# Nanobody design against a Companilactobacillus MarR family regulator

The target was a MarR family winged helix-turn-helix transcriptional regulator from Companilactobacillus.

Target sequence: MKNIGYLAQDISILHRQYYKDTREQFDALKLNPTAACILLSVGDYPEITQNHVARLLVVDKGLATREIKKMETLGYLSKHDGSGKSKILELTENGAQVVDQIQDIRKKWWEKRFADTGLTEDSPLVASIERVVDSIVDPVEE

Starting nanobody, numbered sequentially along the chain: EVQLVESGGGVVQPGGSLRLSCVASRIKLEDHYTAWYRQTPGNQRDWLATISSSGSADYADSVKGRFTVSRDNAKNTVYLQMNSLRPEDTALYYCRDRFILYWGQGTLVTVSS

All structures and binding effects described here came from computation rather than measurement.

## CDR3 and its supporting loops

Trial 1 introduced Arg98Lys+Phe99Asn into the binder's CDR3. Arg98 had formed salt bridges with target Glu130 and Asp134, bonded to the Glu130 backbone and lain against Leu56, Val133 and Val137. Phe99 had contacted target Asp44, Tyr45 and Leu56, with a backbone hydrogen bond to His52. Predicted binding was reduced relative to the starting design, which remained the incumbent. The variant could not be placed reliably. Lysine keeps the charge but may not reproduce arginine's branching bonds, although either mutation could have been responsible.

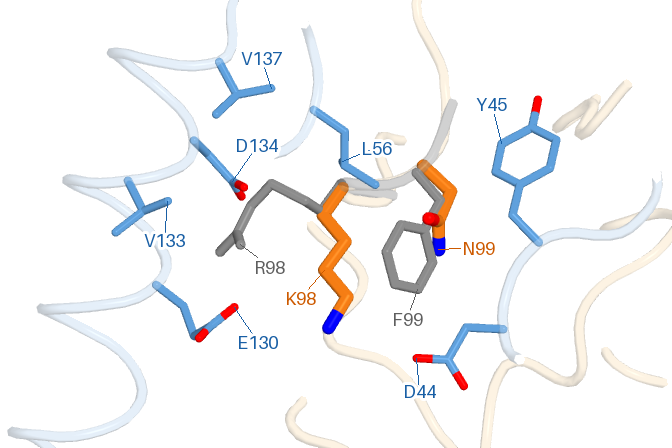
Arg98Lys+Phe99Asn laid onto the earlier design's pose near target Tyr45, Leu56, Glu130 and Asp134, with old side chains gray, new ones orange and target residues blue. The close-ups each come from a single predicted structure, whose polar contacts are dashed; some don't hold up in repeat predictions, and the text doesn't count them.

In trial 2, Asp58Glu+Phe99Gly lengthened a CDR2 residue with no steady target contact and removed the ring beside target Asp44, Tyr45 and Leu56. The pair was expected to enhance affinity greatly and became the incumbent. Glu58 reached target Pro124 and Ala127, while the Gly99 backbone hydrogen-bonded to both Tyr45 and His52. Binder His32 and Asp97 also gained bonds to Tyr45, although binder Val2 lost touch with it and binder Tyr33 left Ala127. Removing the ring may have let polar groups gather around Tyr45, but neither mutation was tested alone.

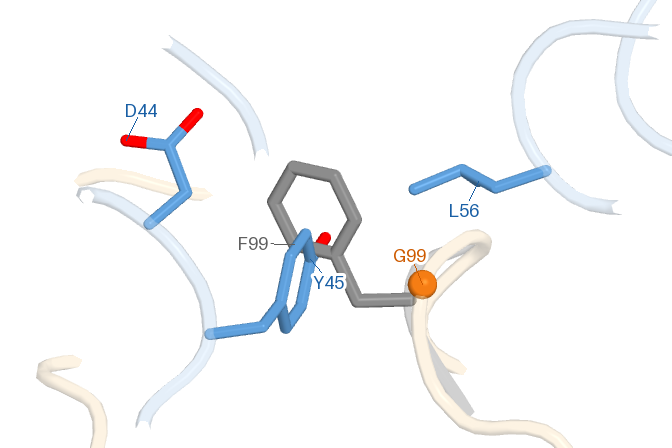
Phe99Gly beside target Asp44, Tyr45 and Leu56.

Trial 3, Arg98Gln+Gly99Ala, neutralized the arginine bridging target Glu130 and Asp134 and added a methyl group to the glycine bonded to Tyr45 and His52. Predicted binding was sharply reduced. No dependable model of the complex emerged. Glutamine cannot form salt bridges, and alanine restricts the backbone more than glycine does, so either could have contributed.

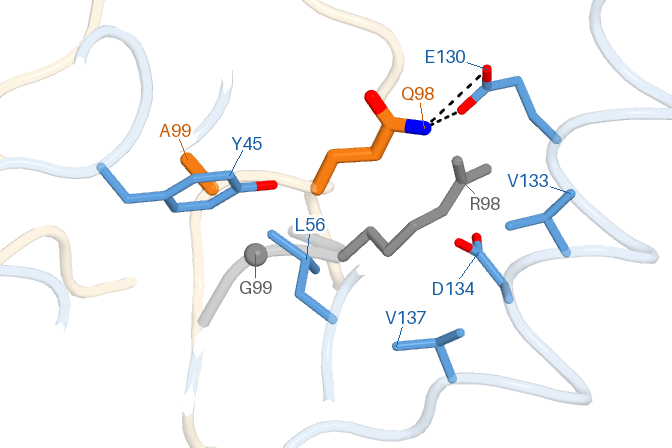
Arg98Gln+Gly99Ala with target Tyr45, Leu56, Glu130 and Asp134.

Trial 4 combined His32Asn+Tyr102Pro. In CDR1, His32 had rested against target Tyr45 and hydrogen-bonded to it, while Tyr102 in CDR3 had contacted target Val140 and Glu142. A large reduction in affinity was predicted, and the binder's position became uncertain. Two aromatic surfaces were lost at once, and proline may also have strained the loop.

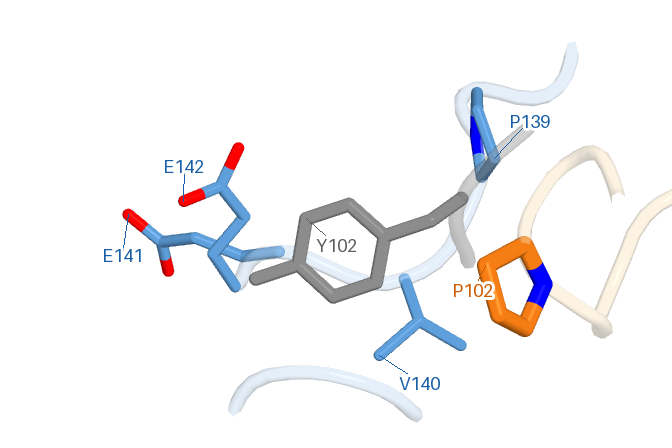
Tyr102Pro beside target Pro139, Val140, Glu141 and Glu142.

Gly99Asp+Leu101Lys, in trial 5, placed charges at two CDR3 positions. Gly99 had bonded to target Tyr45 and His52, and Leu101 had touched His52 and Val140, sharing a backbone hydrogen bond with the latter. The pair was expected to reduce affinity severely. With no trustworthy pose, the cause stayed open: aspartate might have crowded the glycine site, or lysine might have been repelled by nearby target Arg55.

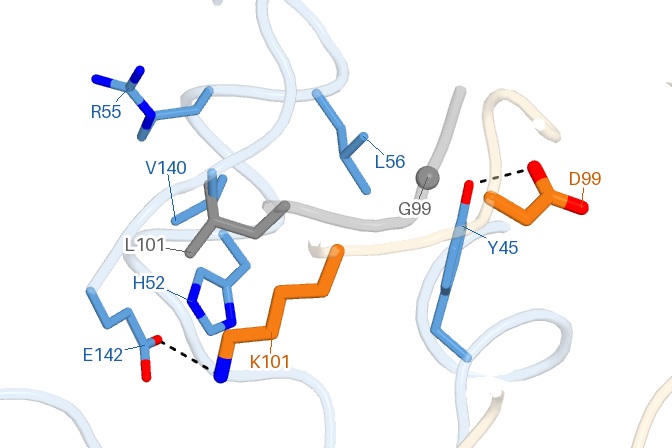
Gly99Asp+Leu101Lys among target Tyr45, His52, Arg55 and Val140.

## The CDR2 edge and the flanks of CDR3

Trial 6 tested Ser56Gly, removing a CDR2 side chain that had leaned on Asp122 in a target loop. Predicted binding was essentially unchanged, and the incumbent stayed. Glycine only grazed Asp122, suggesting that the serine's contact contributed little in this design.

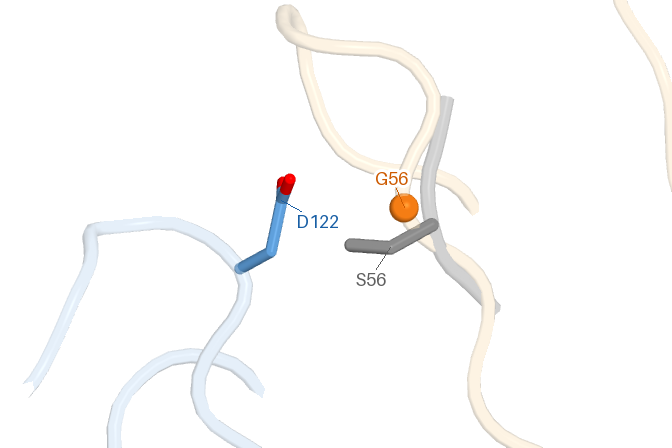
Ser56Gly next to target Asp122.

For trial 7 the mutations were Ile27Arg+Leu101Pro. Ile27 in CDR1 had only brushed target Asp44, Tyr45 and Pro46, whereas Leu101 had contacted His52 and paired its backbone with Val140. Predicted binding was greatly reduced, and the model gave no credible arrangement of the chains. Proline lacks an amide hydrogen and could have disrupted the backbone pairing, though an effect of Arg27 could not be excluded.

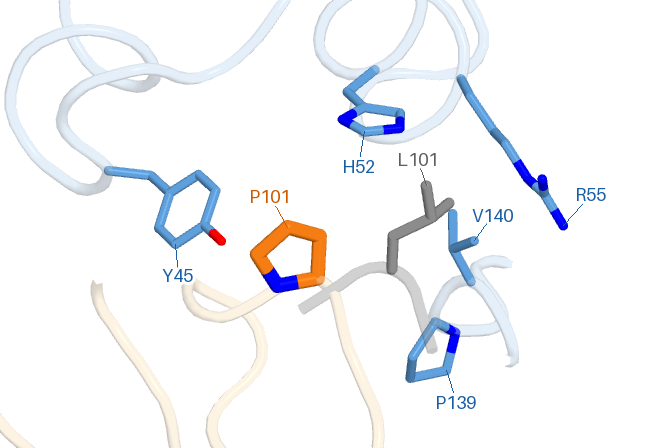
Leu101Pro near target His52, Arg55, Pro139 and Val140.

Trial 8 made Ser56Lys, replacing the serine beside target Asp122 with a long, positive side chain. No appreciable change in affinity was expected, and the mutation was not kept. Lysine touched Asp122 without forming a salt bridge, while binder Tyr33 lost contact with target Val126 and binder Glu58 with Pro124. The flexible chain was apparently accommodated without exploiting the opposite charge.

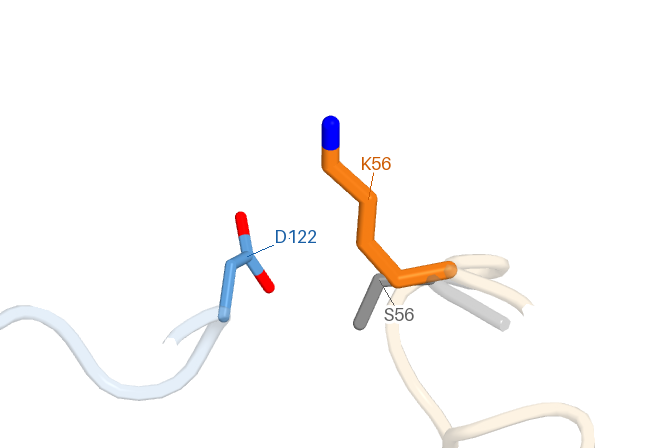
Ser56Lys next to target Asp122.

Trial 9 paired Arg96Gly+Tyr102Phe. Arg96 in CDR3 had hydrogen-bonded to the backbones of target Asp134 and Val137 and lain against Asp134 and Pro139. Tyr102 had touched target Val140 and Glu142. Predicted binding was reduced by a wide margin. The complex could not be modelled with confidence. Losing an arginine that gripped backbone carbonyls at the end of a helix seemed a likelier cause than losing a hydroxyl, but the two were not separated.

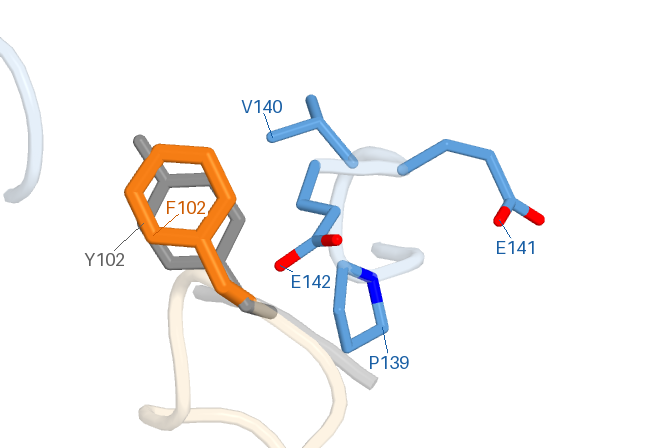
Tyr102Phe beside target Pro139, Val140, Glu141 and Glu142.

## The helix carrying target Glu130 and Asp134

Trial 10, Tyr33Thr, shrank a CDR1 residue whose ring had covered target Val126 and Glu130. Predicted binding was improved, and this variant became the incumbent. Thr33 kept contact with Glu130 and added a hydrogen bond to it. Binder Thr50 now reached target Ala127, and binder Ser54 traded its bond to Asp122 for one to the Glu121 backbone. The shorter side chain probably positioned its hydroxyl better and let CDR2 settle against the helix.

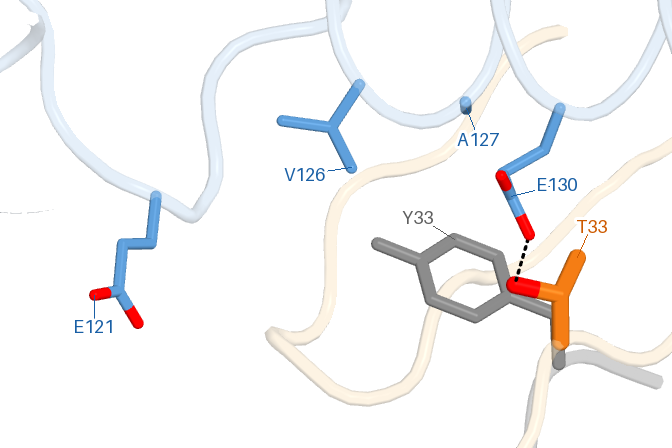
Tyr33Thr with target Glu121, Val126, Ala127 and Glu130.

In trial 11, Arg98Val+Tyr102Arg replaced the arginine paired with target Glu130 and Asp134 and the tyrosine lying against Val140 and Glu142. The combination was expected to reduce affinity. Val98 still touched target Leu56, Asp134 and Val137 but made no salt bridges or hydrogen bonds, and Arg102 merely skimmed Pro139, Val140 and Glu142. Hydrophobic contact alone seemed a poor substitute for Arg98, although the looser fit at 102 may have shared the blame.

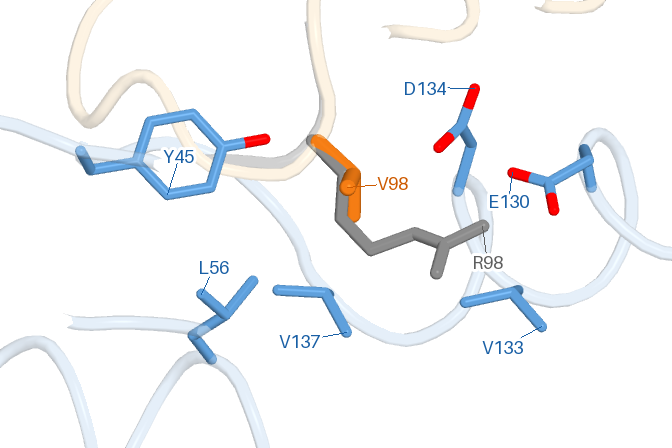
Arg98Val among target Leu56, Glu130, Val133, Asp134 and Val137.

Trial 12 brought in Thr33Arg+Arg96Phe. Thr33 had hydrogen-bonded to target Glu130, and Arg96 had bonded to the Asp134 and Val137 backbones while touching Pro139. Predicted binding was heavily reduced, with no convincing placement of the binder. Phenylalanine cannot donate Arg96's bonds, and arginine may have been too bulky at 33 despite a charge that complemented Glu130.

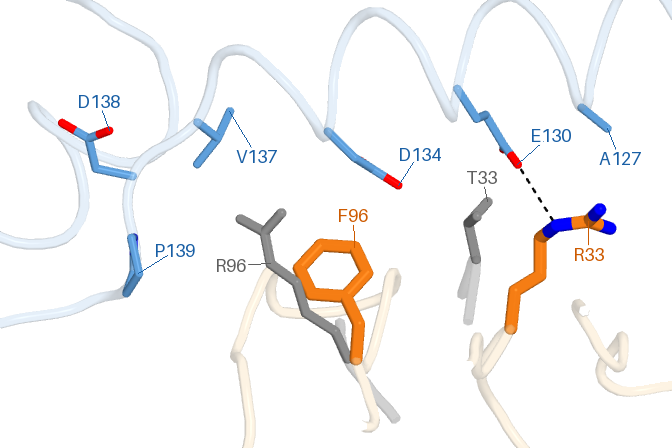
Thr33Arg+Arg96Phe near target Ala127, Glu130, Asp134, Val137 and Pro139.

## CDR2 and the target segment from Glu121 to Ala127

Trial 13 enlarged two CDR2 residues with Gly55Glu+Ala57Leu. Gly55 had made no consistent target contact, and Ala57 had only grazed target Pro124 and Ala127. Predicted binding was greatly improved, making this the new incumbent. Glu55 just brushed target Asp122, and Leu57 lightly touched Asp122, Pro124 and Ala127. Such faint contacts did not explain the gain. A change in loop shape was possible, and neither mutation could be credited individually.

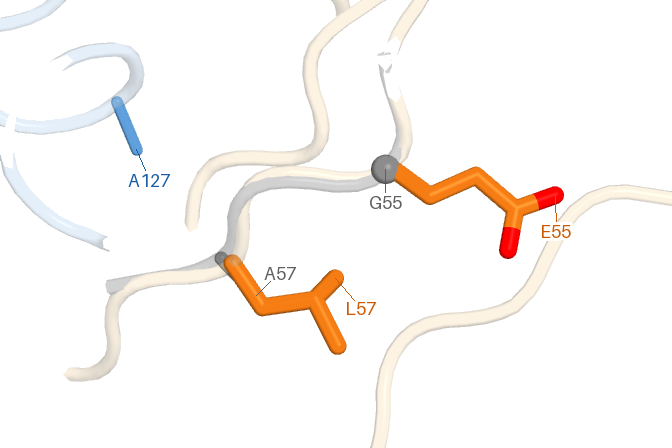
Gly55Glu+Ala57Leu near target Ala127.

Trial 14 was Ser56Leu. In this incumbent, Ser56 nestled against target Asp122, Val126 and Ala127 and hydrogen-bonded to the Ser123 and Ala127 backbones. The mutation was expected to reduce affinity substantially. Leucine touched Asp122 and Ala127 but made neither bond. Binder Val2, Thr33 and Thr50 lost their packing against target Pro46, Glu130 and Ala127, respectively. New contacts from binder Arg45 to target Glu141 and binder Glu58 to Ala127 evidently did not compensate. Position 56 had accepted glycine and lysine when it touched only Asp122, so it had probably since become a tighter, more polar site.

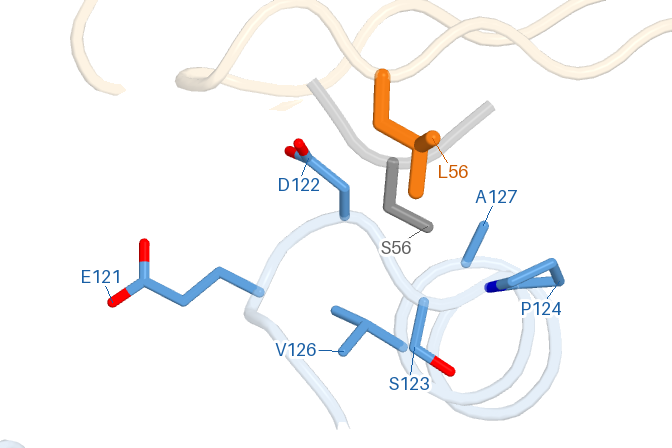
Ser56Leu with target Asp122, Ser123, Val126 and Ala127.

## Around target His52 and Tyr45

Trial 15, Leu101Glu, put a negative charge on the residue that had contacted target His52 and Val140. Predicted binding remained about the same, so the incumbent kept leucine. Glu101 retained the His52 contact and the backbone bond to Val140 and formed a salt bridge with target Arg55. It lost the packing against Val140, and binder Arg98 lost its packing against Asp134. The new ion pair may simply have offset those losses.

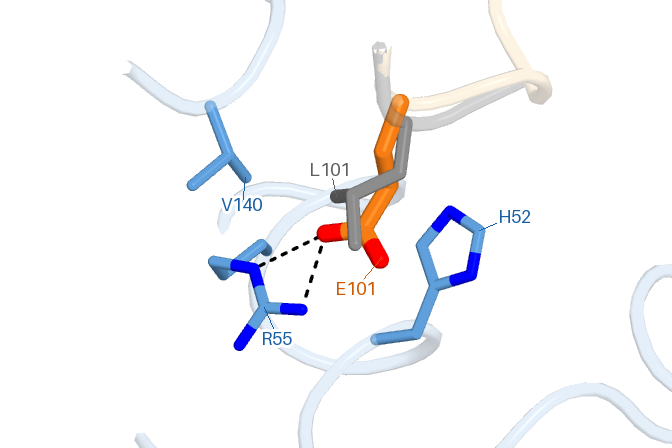
Leu101Glu with target His52, Arg55 and Val140.

Trial 16 tested His32Asn alone. The histidine had lain against target Asp44 and Tyr45 and hydrogen-bonded to Tyr45. Predicted binding was strongly reduced, and no reliable bound structure was obtained. Asparagine can hydrogen-bond, so the ring's shape or reach probably mattered too. This mutation might also have sufficed to explain trial 4, leaving the effect of Tyr102Pro unknown.

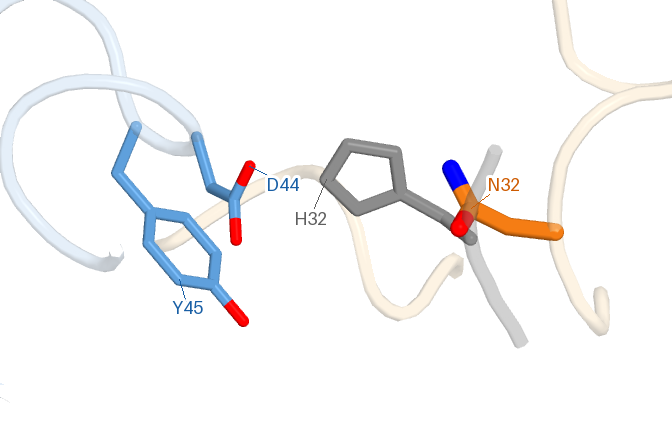
His32Asn beside target Asp44 and Tyr45.

## The interface as a whole

The best design came from trial 13 and carried Tyr33Thr+Gly55Glu+Ala57Leu+Asp58Glu+Phe99Gly. Its interface was modelled with confidence, and its predicted binding was greatly improved over the start.

Final sequence: EVQLVESGGGVVQPGGSLRLSCVASRIKLEDHTTAWYRQTPGNQRDWLATISSSESLEYADSVKGRFTVSRDNAKNTVYLQMNSLRPEDTALYYCRDRGILYWGQGTLVTVSS

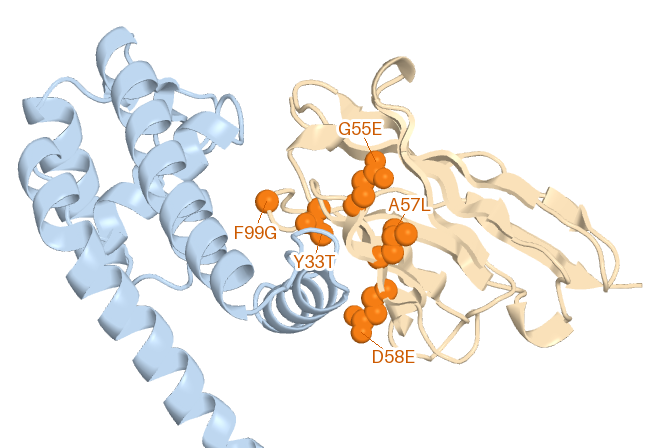
The whole final complex, with the target pale blue, the binder pale orange and side chains differing from the start as orange spheres.

The predictions favored arginine at binder positions 96 and 98, the first bonding to the target backbone at Asp134 and Val137 and the second bridging Glu130 and Asp134. Every variant replacing either had reduced predicted binding, though each carried a second mutation. Around target Tyr45, they favored the ring of binder His32, the hydrogen bond from Asp97 and, with less certain individual credit, glycine at 99.

Along the target helix, small hydroxyl side chains suited the models: binder Thr33 against Glu130, and Ser56 against the Ser123 and Ala127 backbones. The gains involving binder Glu55, Leu57 and Glu58, which finally bonded to target Ser128, came only from paired mutations. Binder position 101 accepted leucine or glutamate, both preserving the backbone bond to target Val140.

The predictions argued most directly against asparagine at binder position 32, leucine at a closely fitted 56 and a return to tyrosine at 33. Paired trials also suggested avoiding arginine at 33, side chains at 99, and proline or lysine at 101.